Student: The target is a TIGR00725 family protein from Prolixibacter: MKTIIGIMGPGESAGKEVCAFAEATGAALAKAGYVVLSGGRAEGVMQAAMKGAAKAGGLTVGILPGSDKKGMSEYVEIPVFTGIGHARNAVNVLSSEVVVAIGLGPGTSSEVSMAIKMKKPVILACMDEPDVQFFSRLGEVVAAGTPEDIVTFIRYKCNQNAHI

The starting nanobody, numbered sequentially, is: QVQLVESGGGLVQAGDSLRLSCAASGRGPIIIAVGWFRQAPGKERERVASINWVNRSTDYADSVKGRFTISRDNAKRTLYLQMNTLKPEDTAVYYCAAFDVRGNRYWGQGTQVTVSS

In silico complex, binder last:
């Protein structure tokens, strides 16, 4: 069974550096053999992560808020149409073995908080120190400075599960 | 760069308890293990206790099992060592250490623990 890694992050408001980090992370996860999951829209971190993963030959999954392909990233290989709008963010978290949040916005904040509540591993990237500290008060999170560190941490986490 | 600062050392009597703290600050790669080490005069530095961040497993040197407890508070970025039933043999400089995902190790400055009989 393939391991699904969810990439979360701001859409329209995502800056260039955040999107570049997301694209590199999607590619690195795909190269490591992970399935890359996002909210599937052609915006910001979702688009960048899907692009990076697809171009690296990885399997991409998009969990979409609507009932059709409107606004969907062209890099989503497997679309899942939920029709539940913003509530689909919970499906993103539940379907991810690890949640990687790249940048911060209201939707991303809700996904990080849900991941903490659901005891999912959480990796934060491209966030200011006060934001990292805030989530650290709510539960166990790690902050990563590079896509390579993200992949290495996920390998540690998944190998520990496999050994049991 | 990750920086570690120990506190809580001091002079105590055999049988007493002490709690060491290690505050982490700064930025760096993901930390995957943290621990306490000690070095007595004329001896090599030895591992006392460690936590694997990833699976939360703990490990203790045989000489401190049942007496010392390692713990951490992620919100405060702080590592603790609760030392109970202290013995003169526990006299040492105690160091906090962290290991990151890239294989780097970080050390604190050390805090002196002296246990008189």
């Amino acid at each position: 069974m393939k391991t699904i890694i969810g990439i979360m992050g701001p859409g329209e408001s995502a800056g260039k550096e955040v999107c570049a980090f997301a694209e590199a992370t999607g590619a690195a996860l795909a190269k490591a053999g992970y399935v890359v999951l996002s909210g599937g829209r052609a915006e910001g971190v979702m688009q960048a992560a899907m692009k990076g993963a697809a171009k690296a030959g990885g399997l991409t999954v998009g969990i979409l808020p609507g009932s059709d392909k409107k606004g969907m990233s062209e890099y989503v290989e497997i679309p899942v149409f939920t029709g539940i709008g913003h509530a689909r963010n919970a499906v993103n978290v539940l379907s991810s073995e690890v949640v990687v949040a790249i940048g911060l916005g209201p939707g991303t904040s809700s996904e990080v908080s849900m991941a903490i509540k659901m005891k999912k591993p959480v990796i934060l990237a491209c966030m200011d120190e006060p934001d990292v500290q805030f989530f650290s008060r709510l539960g166990e999170v790690v902050a990563a400075g590079t896509p390579e560190d993200i992949v290495t941490f996920i390998r540690y986490k998944c190998n520990q599960n496999a050994h049991i | 760069q990750v920086q570690l600062v120990e506190s809580g050392g001091g002079l105590v009597q055999a049988g007493d308890s002490l709690r060491l703290s290690c505050a982490a600050s700064g930025r760096g790669p993901i930390i995957i293990a943290v621990g306490w080490f000690r070095q007595a005069p004329g001896k090599e530095r030895e591992r006392v206790a460690s936590i694997n961040w990833v699976n939360r497993s703990t490990d203790y040197a045989d000489s401190v099992k049942g007496r010392f407890t390692i713990s951490r508070d992620n919100a405060k970025r702080t590592l603790y060592l609760q030392m109970n039933t202290l013995k003169p043999e526990d006299t040492a400089v105690y160091y906090c250490a962290a290991f990151d995902v890239r294989g780097n190790r970080y050390w604190g400055q050390g805090t002196q623990v002296t246990v008189s009989s």

Tutor: Every structure and binding effect here is computed, not measured.

Student: Would P29->A with N55->R hurt the binder's grip on the target?

Tutor: No, predicted binding holds steady, and the starting design stays as the parent. In CDR2, N55 only grazes target Q160, whereas R55 hydrogen-bonds to target Y156 and rests against Q160 and A162. In CDR1, A29 gives up a faint contact. Binder R56 also loses its salt bridge to target E140, so gains and losses may cancel.

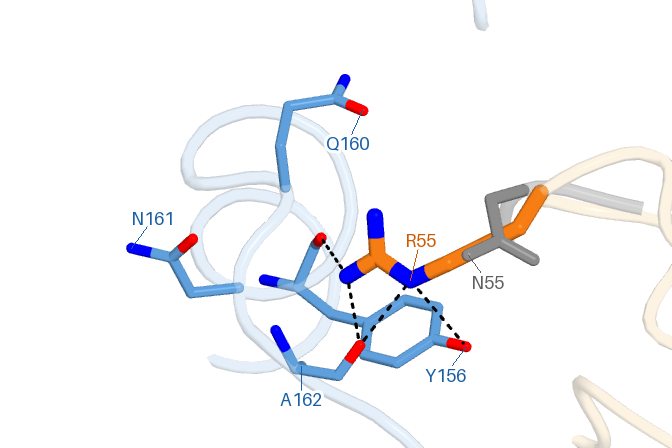
N55->R beside target Y156, Q160 and A162, with the old side chain gray, the new one orange and target residues blue. Throughout, dashed lines are the polar contacts of just the one model drawn; the description keeps to bonds found in a majority of the models.

Student: Would you expect I30->T with V101->R to help engagement?

Tutor: No, it should hinder it, and no reliable pose emerges. The parent's I30, in CDR1, lies against target V142, A144, D149 and F153, while V101, in CDR3, meets target D149, T152 and Y156. Polar replacements may suit this largely nonpolar surface poorly, though either could be responsible.

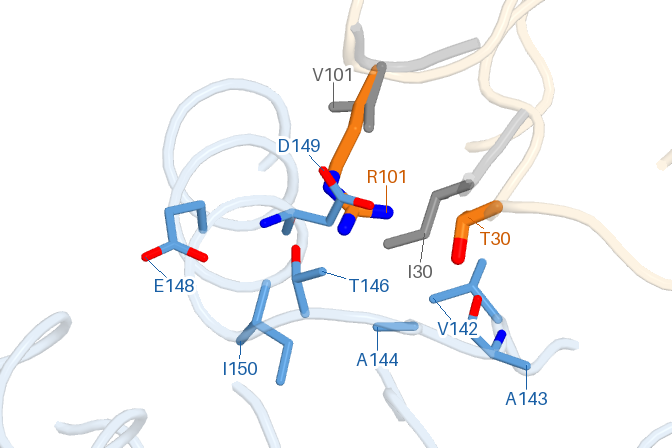
I30->T and V101->R overlaid on the parent's pose, near target V142, A144 and D149.

Student: Where does I30->V stand relative to the parent?

Tutor: Behind it, with no dependable pose predicted. Valine is still hydrophobic but one carbon smaller, suggesting that this patch needs isoleucine's reach.

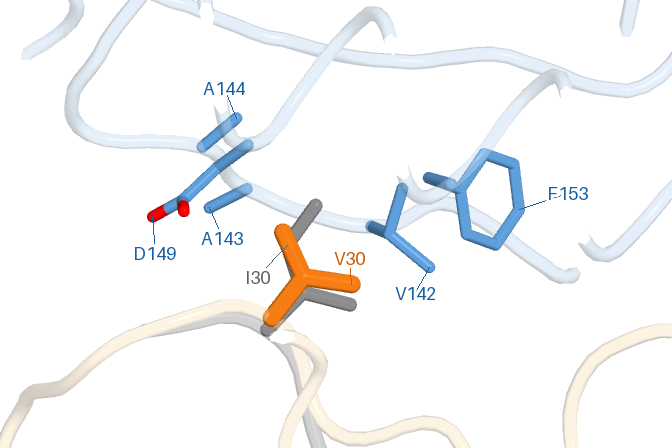
I30->V near target V142, A144 and F153.

Student: Would I30->L with R102->L hurt the grip?

Tutor: Yes, predicted binding weakens, and the placement is uncertain. Leucine alters the branching at binder position 30 and cannot replace the salt bridge from CDR3's R102 to target D149. Either could matter.

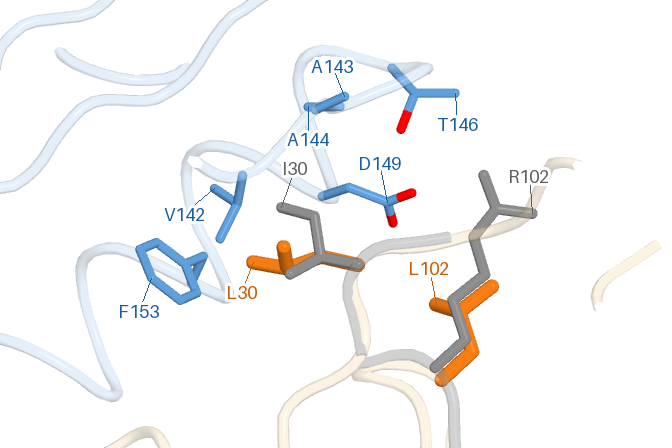
I30->L and R102->L overlaid on the parent's pose, near target V142, D149 and F153.

Student: Should I30->V, R56->N and R102->Y together help engagement?

Tutor: No, they are expected to hinder it, with no settled pose. This candidate repeats the unfavorable valine and removes the arginines that pair with target E140 and D149.

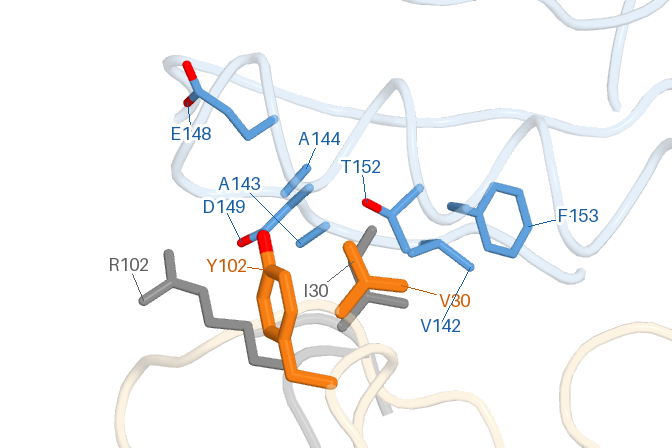
I30->V and R102->Y near target A144, D149 and F153.

Student: Where does R102->E stand?

Tutor: Behind the parent in predicted binding, without a trustworthy pose. Glutamate would put a negative charge near target D149, plausibly turning attraction into repulsion.

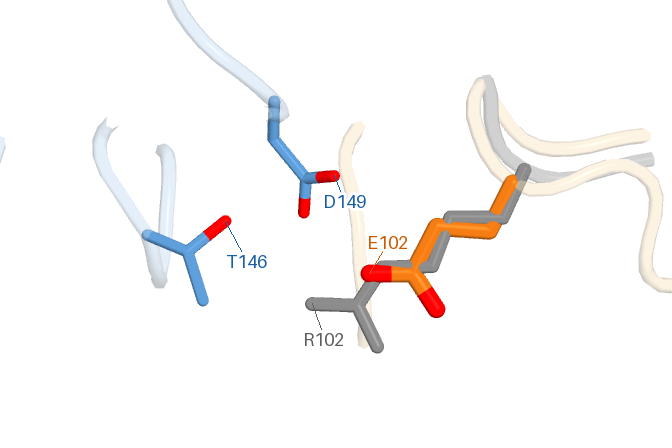
R102->E overlaid on the parent's pose, near target T146 and D149.

Student: Would I30->S loosen the grip?

Tutor: Yes, modelled binding weakens and the pose is unresolved. Small, polar serine probably cannot cover target V142 and F153 as isoleucine does.

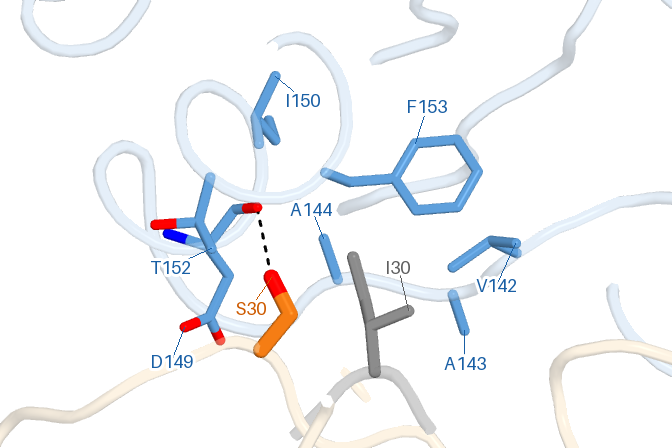
I30->S near target V142, A144 and F153.

Student: Would you expect V34->A with N55->H to help?

Tutor: Yes, the predicted gain is large, and this becomes the parent. Where N55 skims target Q160, H55 nestles against Q160 and Y156 and hydrogen-bonds to the Y156 backbone. Binder N52 also bonds to Y156, while R56 loses its salt bridge. R55 makes similar bonds without a gain, so these alone don't explain the result. Binder position 34, in CDR1, has no lasting contact either way but could act indirectly.

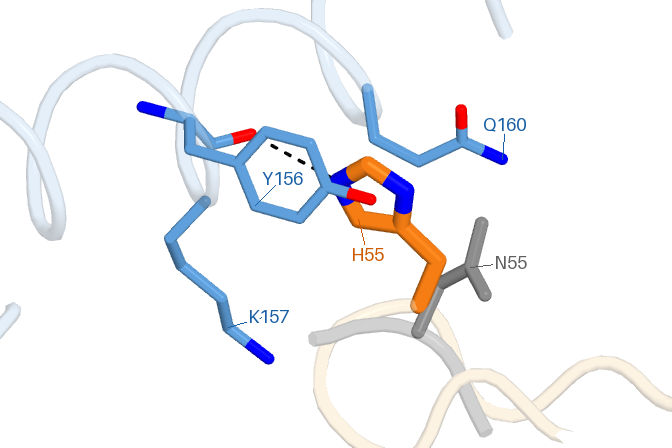
N55->H beside target Y156, K157 and Q160.

Student: Where does a candidate with W53->N, H55->N and G103->D stand?

Tutor: Behind the parent, by prediction. Binder positions 55 and 52 lose their hydrogen bonds to target Y156, position 53 loses a light touch on target E140, and D103 in CDR3 finds no steady partner. The looser hold on Y156 may contribute.

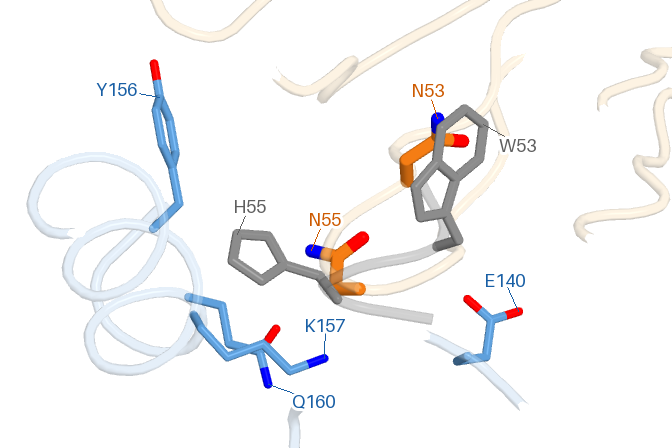
H55->N and W53->N near target E140, Y156 and Q160.

Student: Would R56->Y hurt the grip?

Tutor: No, it improves predicted binding and is carried forward. In this parent, CDR2's R56 has no stable partner, so no salt bridge is sacrificed. Y56 merely brushes target K157, which hardly explains the gain.

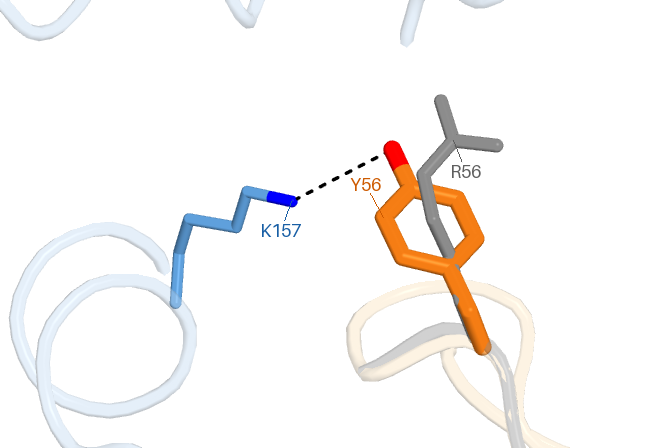
R56->Y beside target K157.

Student: Should H55->N alone help engagement?

Tutor: No, it is predicted to hinder it greatly. N55 leans on target Q160 instead of Y156, and both hydrogen bonds to Y156 disappear. Binder I32 and V54 also leave target F153. In this setting, histidine seems to support its neighbors' contacts.

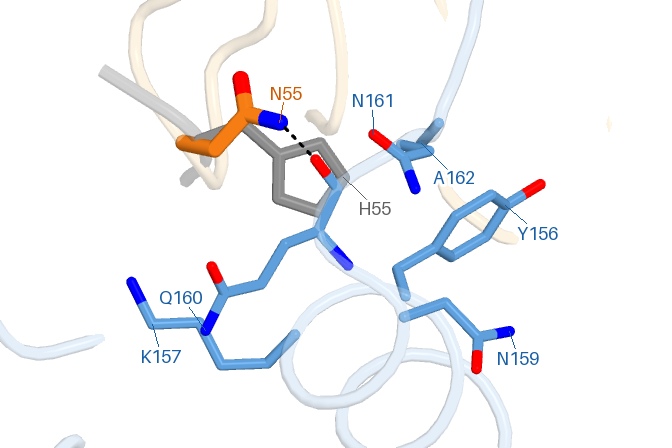
H55->N near target Y156 and Q160.

Student: Where does the combination of N52->S, H55->N and F99->R stand?

Tutor: Ahead in predicted binding, making it the parent. Binder positions 52 and 55 give up their bonds to target Y156, but the pose shifts. In CDR3, R99 keeps phenylalanine's contact with target I164 and adds a hydrogen bond to the H163 backbone. Binder I32 reaches target A162, while binder F37 and S50 meet I164. This hold on the target's C-terminal tail may make histidine dispensable, though no single change earns the credit.

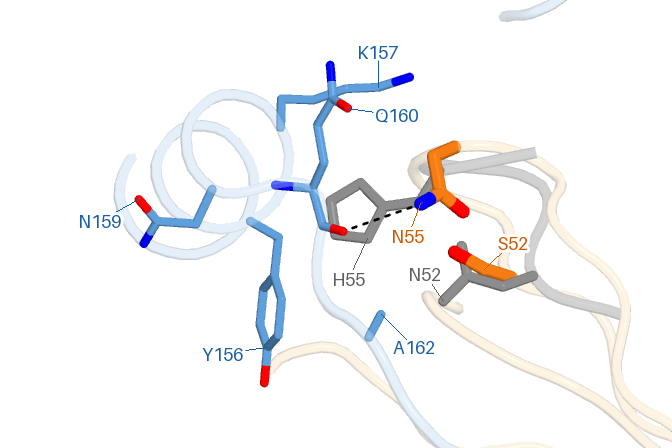
H55->N and N52->S near target Y156, Q160 and A162.

Student: Would W53->L with V54->I hurt the grip?

Tutor: No, computed binding improves, and both CDR2 changes are kept. Position 53 still only grazes target K157. I54 retains valine's contacts with target Y156 and K157, including the backbone hydrogen bond, and trades Q160 and A162 for F153. Added hydrophobic packing may help, but its effect isn't isolated.

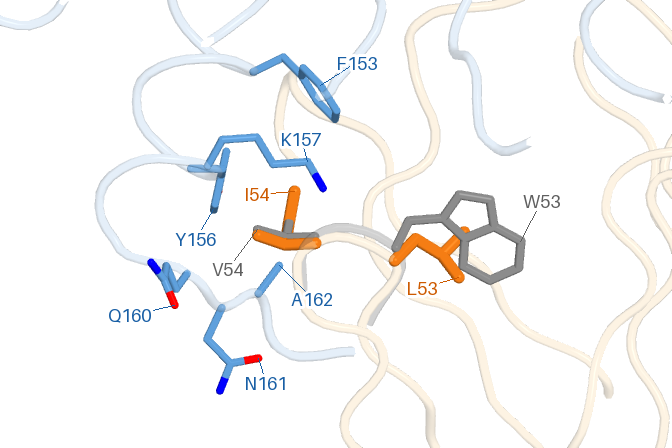
V54->I and W53->L near target F153, Y156 and K157.

Student: Would you expect S52->R with L53->P to help?

Tutor: No, predicted engagement falls sharply. Where S52 bonds to target N161, R52 bonds to the Q160 backbone, and P53 just reaches target E140. Binder I54 loses its packing against target Y156 and its backbone bond to K157. Bulky arginine or rigid proline may distort CDR2.

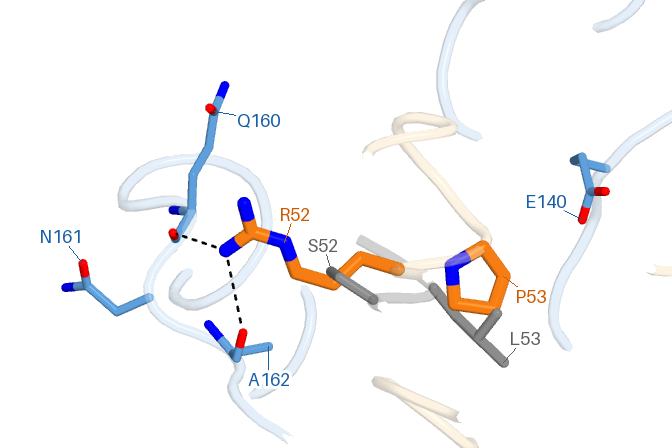
S52->R and L53->P near target E140, Q160 and N161.

Student: Where do I32->L, L53->D and V101->Y leave the binder?

Tutor: Far behind the parent, with no convincing pose predicted. Binder I32 and V101 both press against target F153 and Y156, where different branching or a large ring may fit badly. Aspartate also adds a charge, and the effects can't be separated.

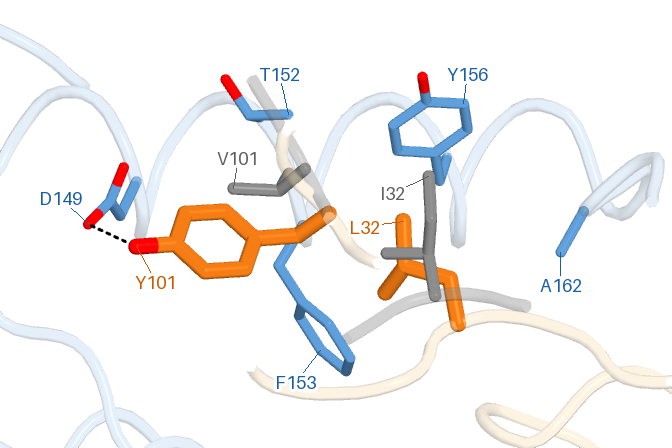
V101->Y and I32->L near target T152, F153 and Y156.

Student: Would A33->L hurt the grip?

Tutor: Yes, it weakens predicted binding. A33, in CDR1, fits against target A162, H163 and I164, but leucine touches only I164. Binder I32, F37 and S50 lose their tail contacts too, suggesting that the bulk pushes the tail away.

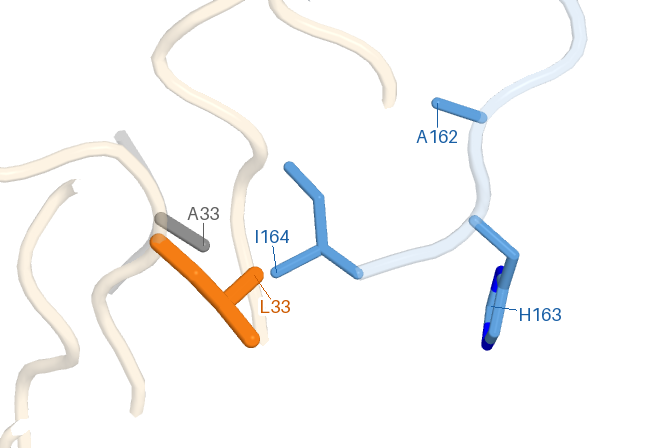
A33->L beside target A162, H163 and I164.

Student: Should S50->G with I54->L help engagement?

Tutor: No, it is expected to hinder it. L54 keeps isoleucine's contacts and adds target A162, but G50, in CDR2, nearly lets go of target I164. Binder S52 and R105 lose their hydrogen bonds to target N161 and I164, respectively. A looser tail may be the cause, through either change.

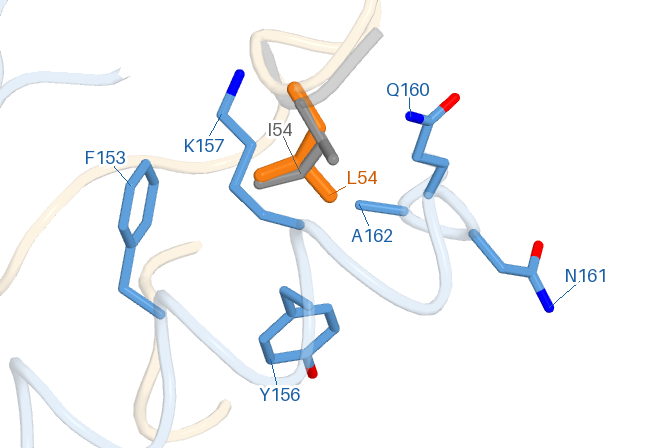
I54->L near target F153, Y156, K157 and A162.

Student: Which design is best overall?

Tutor: The one carrying V34->A, N52->S, W53->L, V54->I, R56->Y and F99->R, with position 55 back to asparagine. It is predicted to bind far better than the start, with a confidently modelled interface: QVQLVESGGGLVQAGDSLRLSCAASGRGPIIIAAGWFRQAPGKERERVASISLINYSTDYADSVKGRFTISRDNAKRTLYLQMNTLKPEDTAVYYCAARDVRGNRYWGQGTQVTVSS

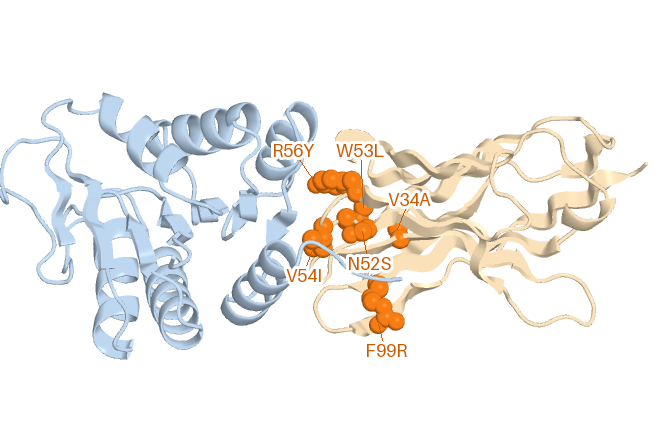
The final complex, with the target pale blue, the binder pale orange and side chains that differ from the start as orange spheres.

Student: What does this target want from a binder?

Tutor: The predictions favor branched hydrophobic side chains around target F153 and Y156: binder I32, I54 and V101, plus I30, which also covers target V142 and A144. At the edges, they favor arginines facing acids, with binder R102 on target D149 and framework R72, never varied, on target E140.

For the target's tail, they favor a small A33, room for target I164 against binder F37, S50 and A97, and hydrogen bonds from binder S52, R99 and R105. Histidine at binder position 55 is favored before that tail grip forms, while asparagine serves afterward.

They argue against shrinking I30, reversing the charge at 102 or enlarging A33. Less certainly, because the changes come in combination, they also disfavor bulky residues at 101, glycine at 50, and arginine at 52 with proline at 53.